Client: The target is a gluconate 2-dehydrogenase subunit 3 family protein from Chloroflexota.

Target sequence: MNALLTDTQRVLLKQLLDHIIPKEGEMPAAGEIASSYVEGAAEMSSVTARVVLDMMVVADAMAGSCYGKPFSDIADSSKEPLLKIIQEQYPRMFGEFVTLAYNGYYTDESVVRLLGPDAGIPQPKGFLVASFNPAIVSNVRKLGQRYRATRGPD

Starting nanobody, numbered sequentially: QVQLVESGGGSVQAGGSLRLSCAASGSNFSRSLMGWYRQAPGKQRELVAAISPGGGTLYADFVKGRFTISRDNAKNTVYLQMNSLKPEDTAVYYCKASELVSSLGFIFEYYWGQGTQVTVSS

Folding the sequences together gives this model.
């Protein structure tokens, strides 16, 4: 069995997701919600795998450059500011990761239930998706079931 | 040749304020990630604050809202406003410029200033 992510990488993934889509009111943070979707999508697509792995490399490279530590070890208060700098410096890669996060998040049954039939799609503070497709949420609601692209070096 | 020149260091009583400046020449300042680092005797150099070309900021946890980093791209200068200074802030303060080498994506070219002494008396 050739798992894409190590246990350390899974911890990183959950931290990234939690800071991209943080807890807000009744809406849960994304780590627990979307991590299985993200990993699963990466296992099914080399393009998606590249996005996920590059994001992890960049996160650790930037944390190492600034703090001398891996991303997981920097203070929680530093994580979102660092991610904003990553977004500035690697906009395409960051955007692709965020899109993936949102796709996972807004297809989760528990999230969908919280949104209700008339709710717009909320965007967490701090990280915006340039071209989120709201039809994803609508389709999930209609079905009534859960389902589940530098700086890679360029 | 990139050169970074720090100023504004000196001695101050605890609770006091200083403003550090770092003037850059020979670099593309507007595209650089600018930072302040400090090194106390017997300690490793550590991040104080950094500011991205776009104005995004990082602060070390020990700053706790006491310091503010800012940049003036027209003057090629980065500032550190240091308020509520404590004896444990005593260190040499270094300016750092980091420039991403675009061909590889993860390679940074780093330039350091000479440092400016900050001394905070109790």

Consultant: All the structures and binding effects discussed here are computed predictions, not laboratory measurements.

Client: Round one is L104M in the binder's CDR3, where the leucine has no stable contact with the target. What does it do to the predicted strength of the complex?

Consultant: It strengthens it, and this variant becomes the working design. The methionine has no lasting contact either, so the contacts don't explain the gain.

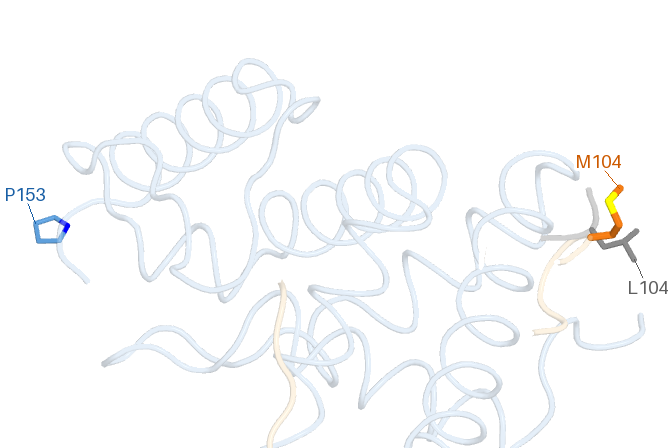
L104M near target P153, with the old side chain gray, the new one orange and the target blue. The close-ups each come from a single predicted structure, whose polar contacts are dashed; some don't hold up in repeat predictions, and the text doesn't count them.

Client: Round two pairs T57I and L58F in CDR2. T57 grazes target P81, while L58 rests against target C66, Y67, P81, L82 and I85. Which way, if any, would binding move?

Consultant: Sharply downward, by prediction, so we keep neither. The model finds no convincing placement for the binder. Phenylalanine may be too bulky for that largely hydrophobic patch, though the two substitutions aren't separated.

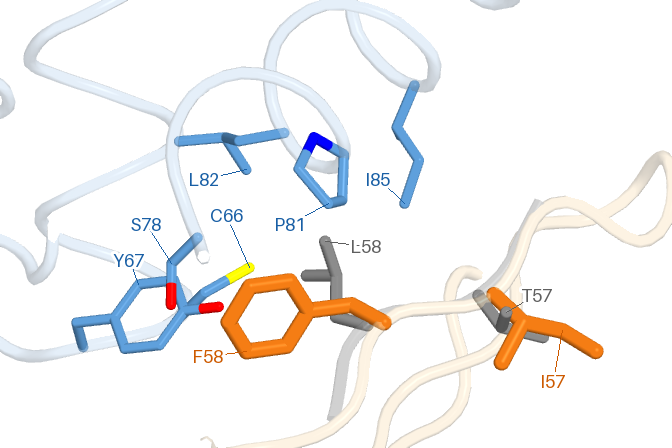
T57I and L58F overlaid on the earlier pose, by target C66, Y67, P81, L82 and I85.

Client: Round three combines G54K in CDR2 with F106Y in CDR3. The G54 backbone hydrogen-bonds to target E88, and F106 lies against target V57, V58 and Y90. True or false: predicted binding changes very little.

Consultant: False; it improves, and both carry forward. K54 keeps the backbone bond and also leans on E88, where its positive charge plausibly helps. Y106 retains only the two valines. Binder G56 and S98 gain hydrogen bonds to target E88 and S65, respectively. Either substitution could be responsible.

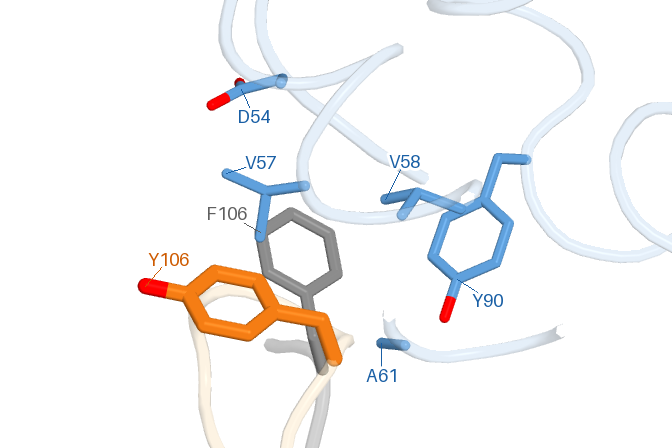
F106Y with target D54, V57, V58, A61 and Y90.

Client: Round four brings S98L, L100F and G105R to CDR3. S98 hydrogen-bonds to target S65, L100 brushes target Y90, and the G105 backbone bonds to that tyrosine. Does this variant enhance binding?

Consultant: Yes, it is predicted to, and all three join the working design. F100 nestles against target M62, Q89 and Y90, L98 only skims S65, and R105 has no stable partner. Binder K96 gains a bond to S65, while G56, Y106 and Y110 lose contacts with target E88, V57 and S65, respectively. The ring's broader packing may outweigh those losses, but its contribution isn't isolated.

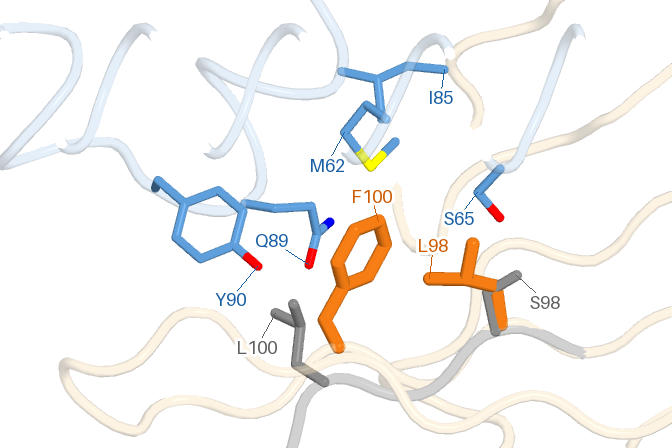
S98L and L100F by target M62, S65, Q89 and Y90, with the old binder overlaid on the new pose.

Client: Round five is L58Y alone, replacing the leucine that sits on target C66, P81, L82 and I85. What happens to the strength of the complex?

Consultant: It falls greatly in the prediction, so L58 stays. No reliable bound arrangement emerges, and here a single substitution is responsible. The patch probably cannot accommodate a large, rigid ring with a polar tip.

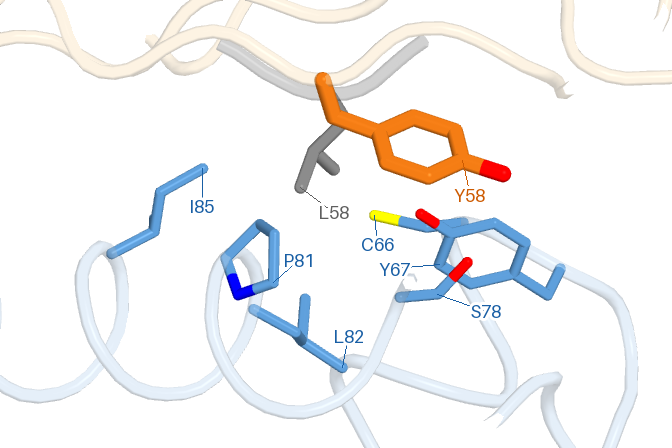
L58Y overlaid on the earlier pose, among target C66, Y67, P81, L82 and I85.

Client: Round six is S102P, at a CDR3 serine with no persistent target contact. In what direction, if any, would binding move?

Consultant: Predicted binding stays about level, and the working design keeps serine. Proline also finds no partner, and the bond from binder K96 to target S65 disappears at little apparent cost.

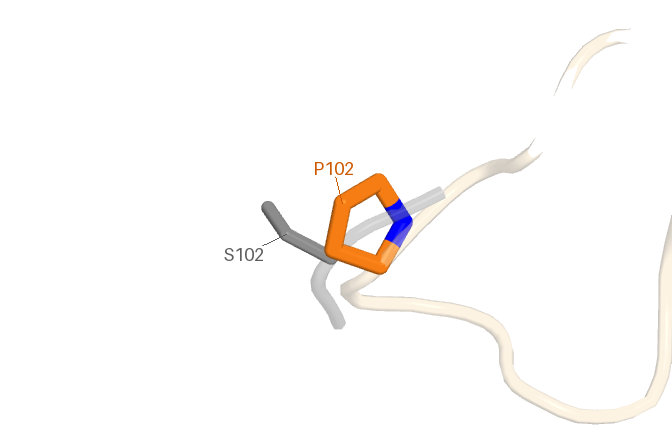
S102P, with no target residue close enough to draw.

Client: Round seven has L58D, Y106W and F108Y. L58 covers its usual patch, Y106 now has no firm contact, and F108 in CDR3 presses on target A61 and M62. True or false: binding hardly changes.

Consultant: False; predicted binding deteriorates badly, and all three are dropped. The binder has no dependable placement. Burying aspartate's charge in a hydrophobic patch is a likely cost, although the other substitutions may contribute.

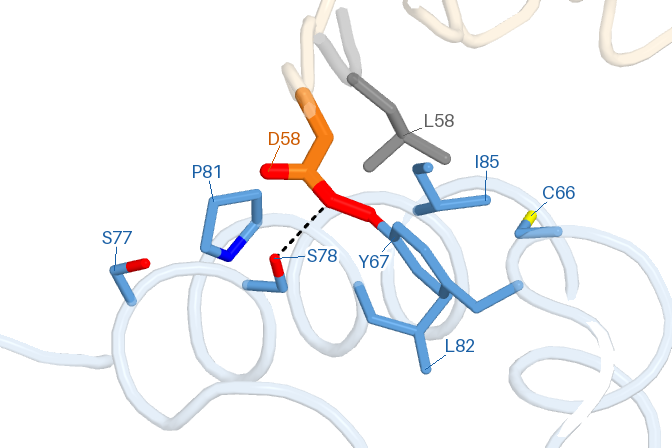
L58D with target C66, Y67, P81, L82 and I85.

Client: Round eight tries R31S, L98N and F100Y. R31 in CDR1 grazes target Q89, L98 skims target S65, and F100 meets target M62, Q89 and Y90. Is binding enhanced?

Consultant: No, modelled binding is reduced, so the working design stands. N98 hydrogen-bonds to S65, but S31 has no stable contact and Y100 only brushes Y90. Binder K96 loses S65, and F108 loses target A61. The added hydroxyl may keep the ring at 100 from seating well.

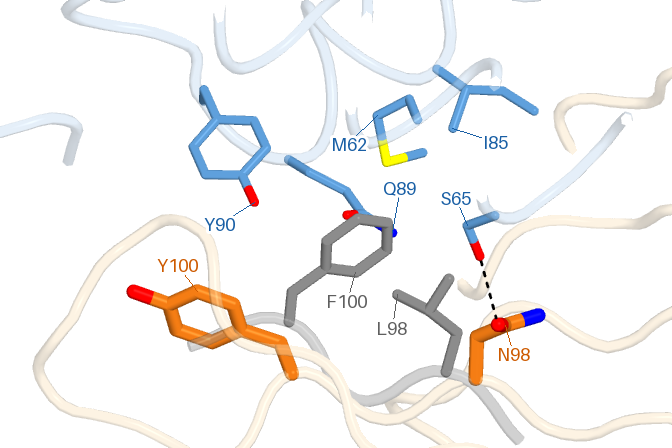
L98N and F100Y with target M62, S65, Q89 and Y90.

Client: Round nine is S52N, F100I and Y106H. S52 in CDR2 touches target I85 and hydrogen-bonds to E88, F100 lies on target M62, Q89 and Y90, and Y106 is unengaged. What does this do to the complex?

Consultant: It weakens it severely in the model, and none is kept. Without a trustworthy pose, I can only suspect crowding at 52 or the loss of aromatic packing at 100.

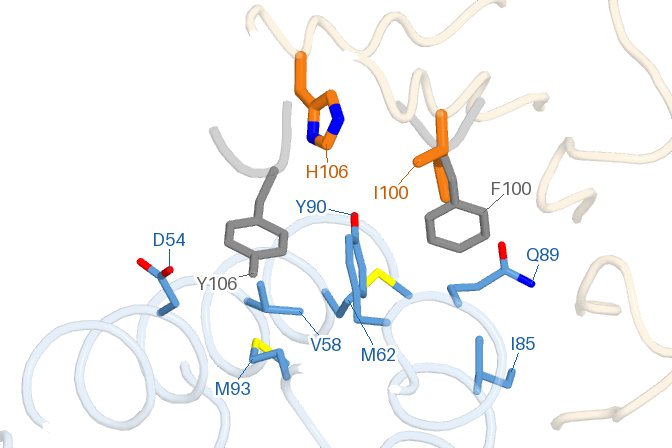
F100I and Y106H overlaid on the earlier pose, near target D54, V58, M62, Q89 and Y90.

Client: Round ten combines L33F, L58Y and Y106H. L33 in CDR1 lightly touches target M62, C66 and I85, L58 sits on its patch, and Y106 has no regular partner. Which way would binding go?

Consultant: Far downward, the prediction says, so we discard the set. The model cannot place the binder with confidence. L58Y does that by itself, so we learn little about the other two.

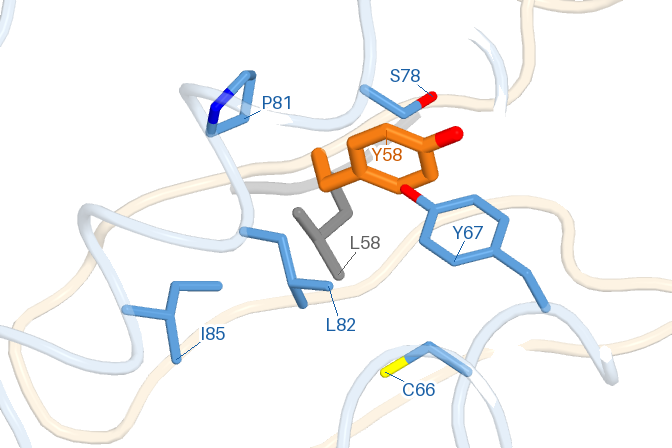
L58Y superimposed on the earlier pose, beside target C66, P81, L82 and I85.

Client: Round eleven pairs L33D with V101G. L33 skirts target M62, C66 and I85, and V101 in CDR3 grazes target Y90. True or false: binding stays much the same.

Consultant: False; computed binding drops steeply, and neither carries forward. No credible pose appears. Aspartate may be ill suited to those nonpolar neighbours, and glycine may loosen the loop.

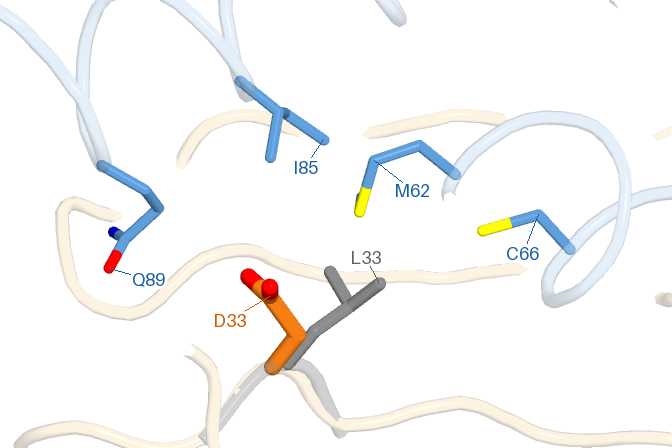
L33D overlaid on the earlier pose, near target M62, C66, I85 and Q89.

Client: Round twelve brings P53K, L58V and Y106K. P53 in CDR2 rests on target Q89, L58 on target C66, P81, L82 and I85, and Y106 on nothing consistently. Does this variant bind better?

Consultant: No, it is predicted to bind far worse and is set aside. K53 only brushes target E88 and Q89, the valine keeps the patch except for C66, and K106 stays unengaged. Shorter reach at 58 and the loss of proline's rigidity could both matter.

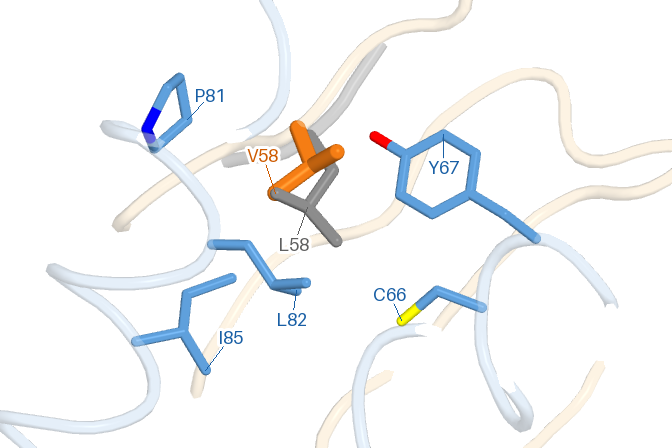
L58V with target C66, Y67, P81, L82 and I85.

Client: Round thirteen is Y106G alone, removing a ring with no lasting target contact. What does that do to predicted strength?

Consultant: Nothing notable, and the working design is unchanged. Glycine makes no stable contact either, which suggests that this side chain is dispensable in the present design.

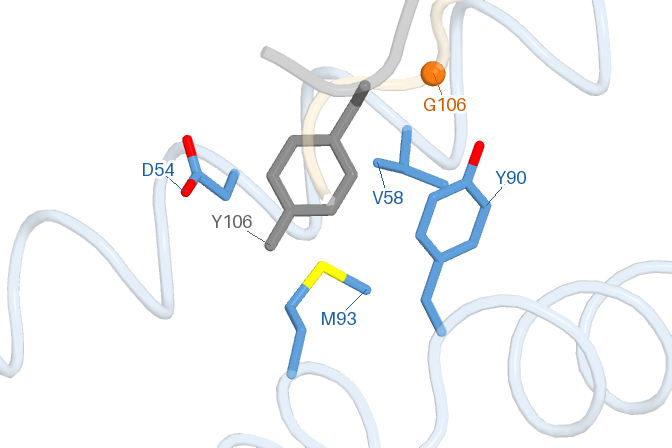
Y106G with target D54, V58, Y90 and M93.

Client: Round fourteen has L33I, L98W and F100L. L33 skims target M62, C66 and I85, L98 grazes target S65, and F100 fits against target M62, Q89 and Y90. Where would binding move?

Consultant: Downward in the model, so none is adopted. I33 meets I85 and Q89, and W98 bonds to S65 and lies against C66, but L100 keeps only Y90. Binder Y106, F108 and Y110 gain contacts with target D54, Y90 and S65, respectively, while K96 loses S65 and F108 loses target A61. Perhaps these additions cannot replace the ring at 100.

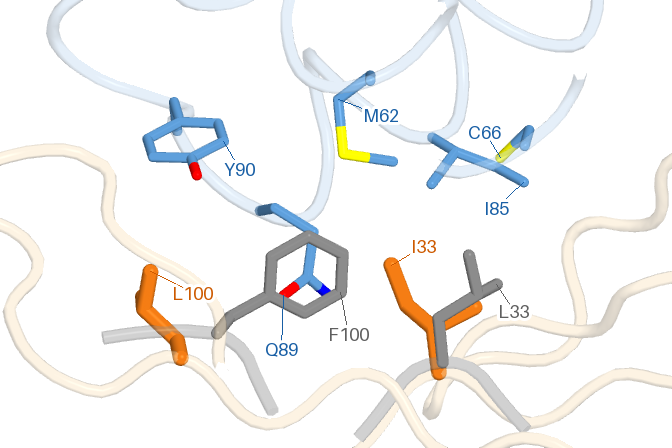
L33I and F100L with target M62, C66, I85, Q89 and Y90.

Client: Round fifteen tries G56S, Y106S and Y110E. G56 in CDR2 just reaches target I85 and E88, and neither CDR3 tyrosine holds a contact. True or false: binding changes very little.

Consultant: False; predicted binding improves, and all three enter the working design. S56 touches target K84 and hydrogen-bonds to E88, E110 bonds to target S65, and S106 stays free. Binder L58 loses target C66. The new polar bonds are a plausible cause, though no substitution can be credited alone.

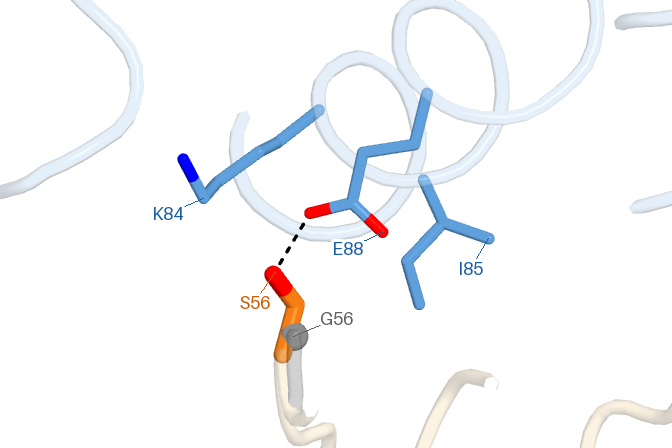
G56S with target K84, I85 and E88.

Client: Round sixteen pairs S52P with I107L. S52 touches target I85 and bonds to E88, while I107 in CDR3 lies on target V57 and V58. Does it enhance binding?

Consultant: No, it reduces predicted binding, and both are dropped. P52 keeps I85 but cannot donate a hydrogen bond, and binder K54 and S56 also lose their hold on E88. L107 retains V58, loses V57 and gains a backbone bond to target Y90. Disruption around E88 seems the likelier cost.

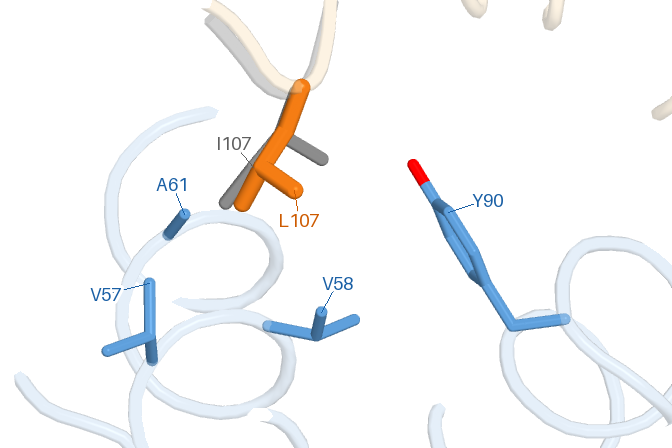
I107L with target V57, V58, A61 and Y90.

Client: Round seventeen is S56Q and L98F. S56 meets target K84 and bonds to E88, and L98 now rests on target M62. How does the complex fare?

Consultant: It is expected to weaken, so we keep neither. Q56 holds K84 but loses the E88 bond, although the binder's K54 backbone gains one. F98 contacts target S65 and C66 instead of M62. Both replacements may be too large to preserve the earlier fit.

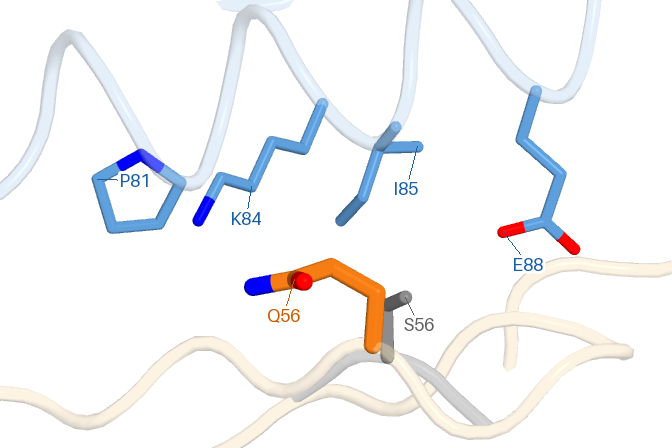
S56Q with target P81, K84, I85 and E88.

Client: Round eighteen combines S52T and F100E. S52 engages target I85 and E88, and F100 covers target M62, Q89 and Y90. In what direction would binding move?

Consultant: Steeply downward, by prediction, and the working design stands. T52 preserves serine's contacts, whereas E100 keeps only Y90. Binder Y37 loses its bond to the target C66 backbone, L58 loses target L82, and F108 trades target S65 for Y90. I suspect the charge replacing the ring, though that isn't isolated.

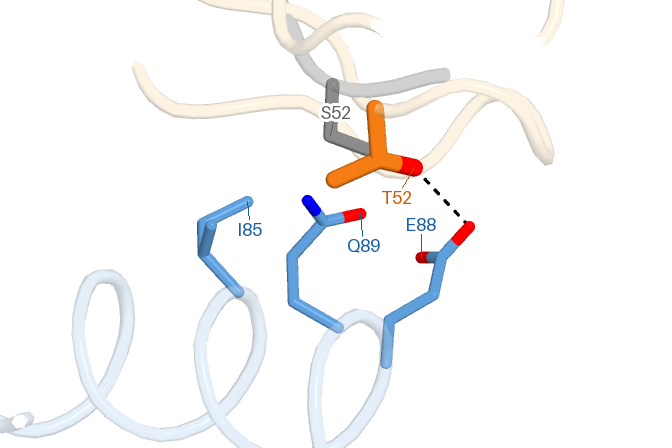
S52T with target I85, E88 and Q89.

Client: Which design comes out best overall?

Consultant: The one from round fifteen, carrying G54K, G56S, S98L, L100F, L104M, G105R, F106S and Y110E. It has a confidently modelled interface and is predicted to bind far better than the start.

Final sequence: QVQLVESGGGSVQAGGSLRLSCAASGSNFSRSLMGWYRQAPGKQRELVAAISPKGSTLYADFVKGRFTISRDNAKNTVYLQMNSLKPEDTAVYYCKALEFVSSMRSIFEEYWGQGTQVTVSS

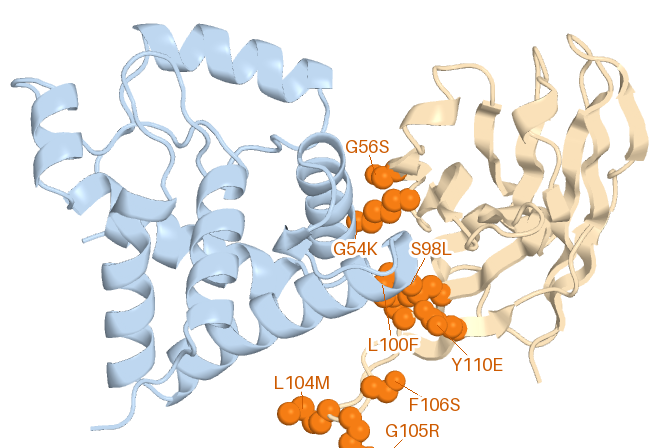
The final complex, with the target pale blue, the binder pale orange and the changed side chains as orange spheres.

Client: So what does this target want from a binder?

Consultant: The predictions favor well-fitted hydrophobic side chains across its mostly helical site. Binder L58 covers target P81, L82 and I85, and F100 spans target M62, Q89 and Y90. Binder L98 and F108 also meet M62, I107 covers target V57 and V58, and framework L47 rests on target Y67.

They also favor hydrogen bonds at two spots. Small serines at binder 52 and 56 bond to target E88, with K54 alongside, while binder Y37, K96 and E110 bond to target S65.

They disfavor tyrosine at binder 58 most clearly, and variants with phenylalanine, aspartate or valine there also fare far worse. With less certainty, since those substitutions come in groups, they argue against replacing F100, S52 or L33, or enlarging 56 or 98. Binder positions 102 and 106 appear more forgiving.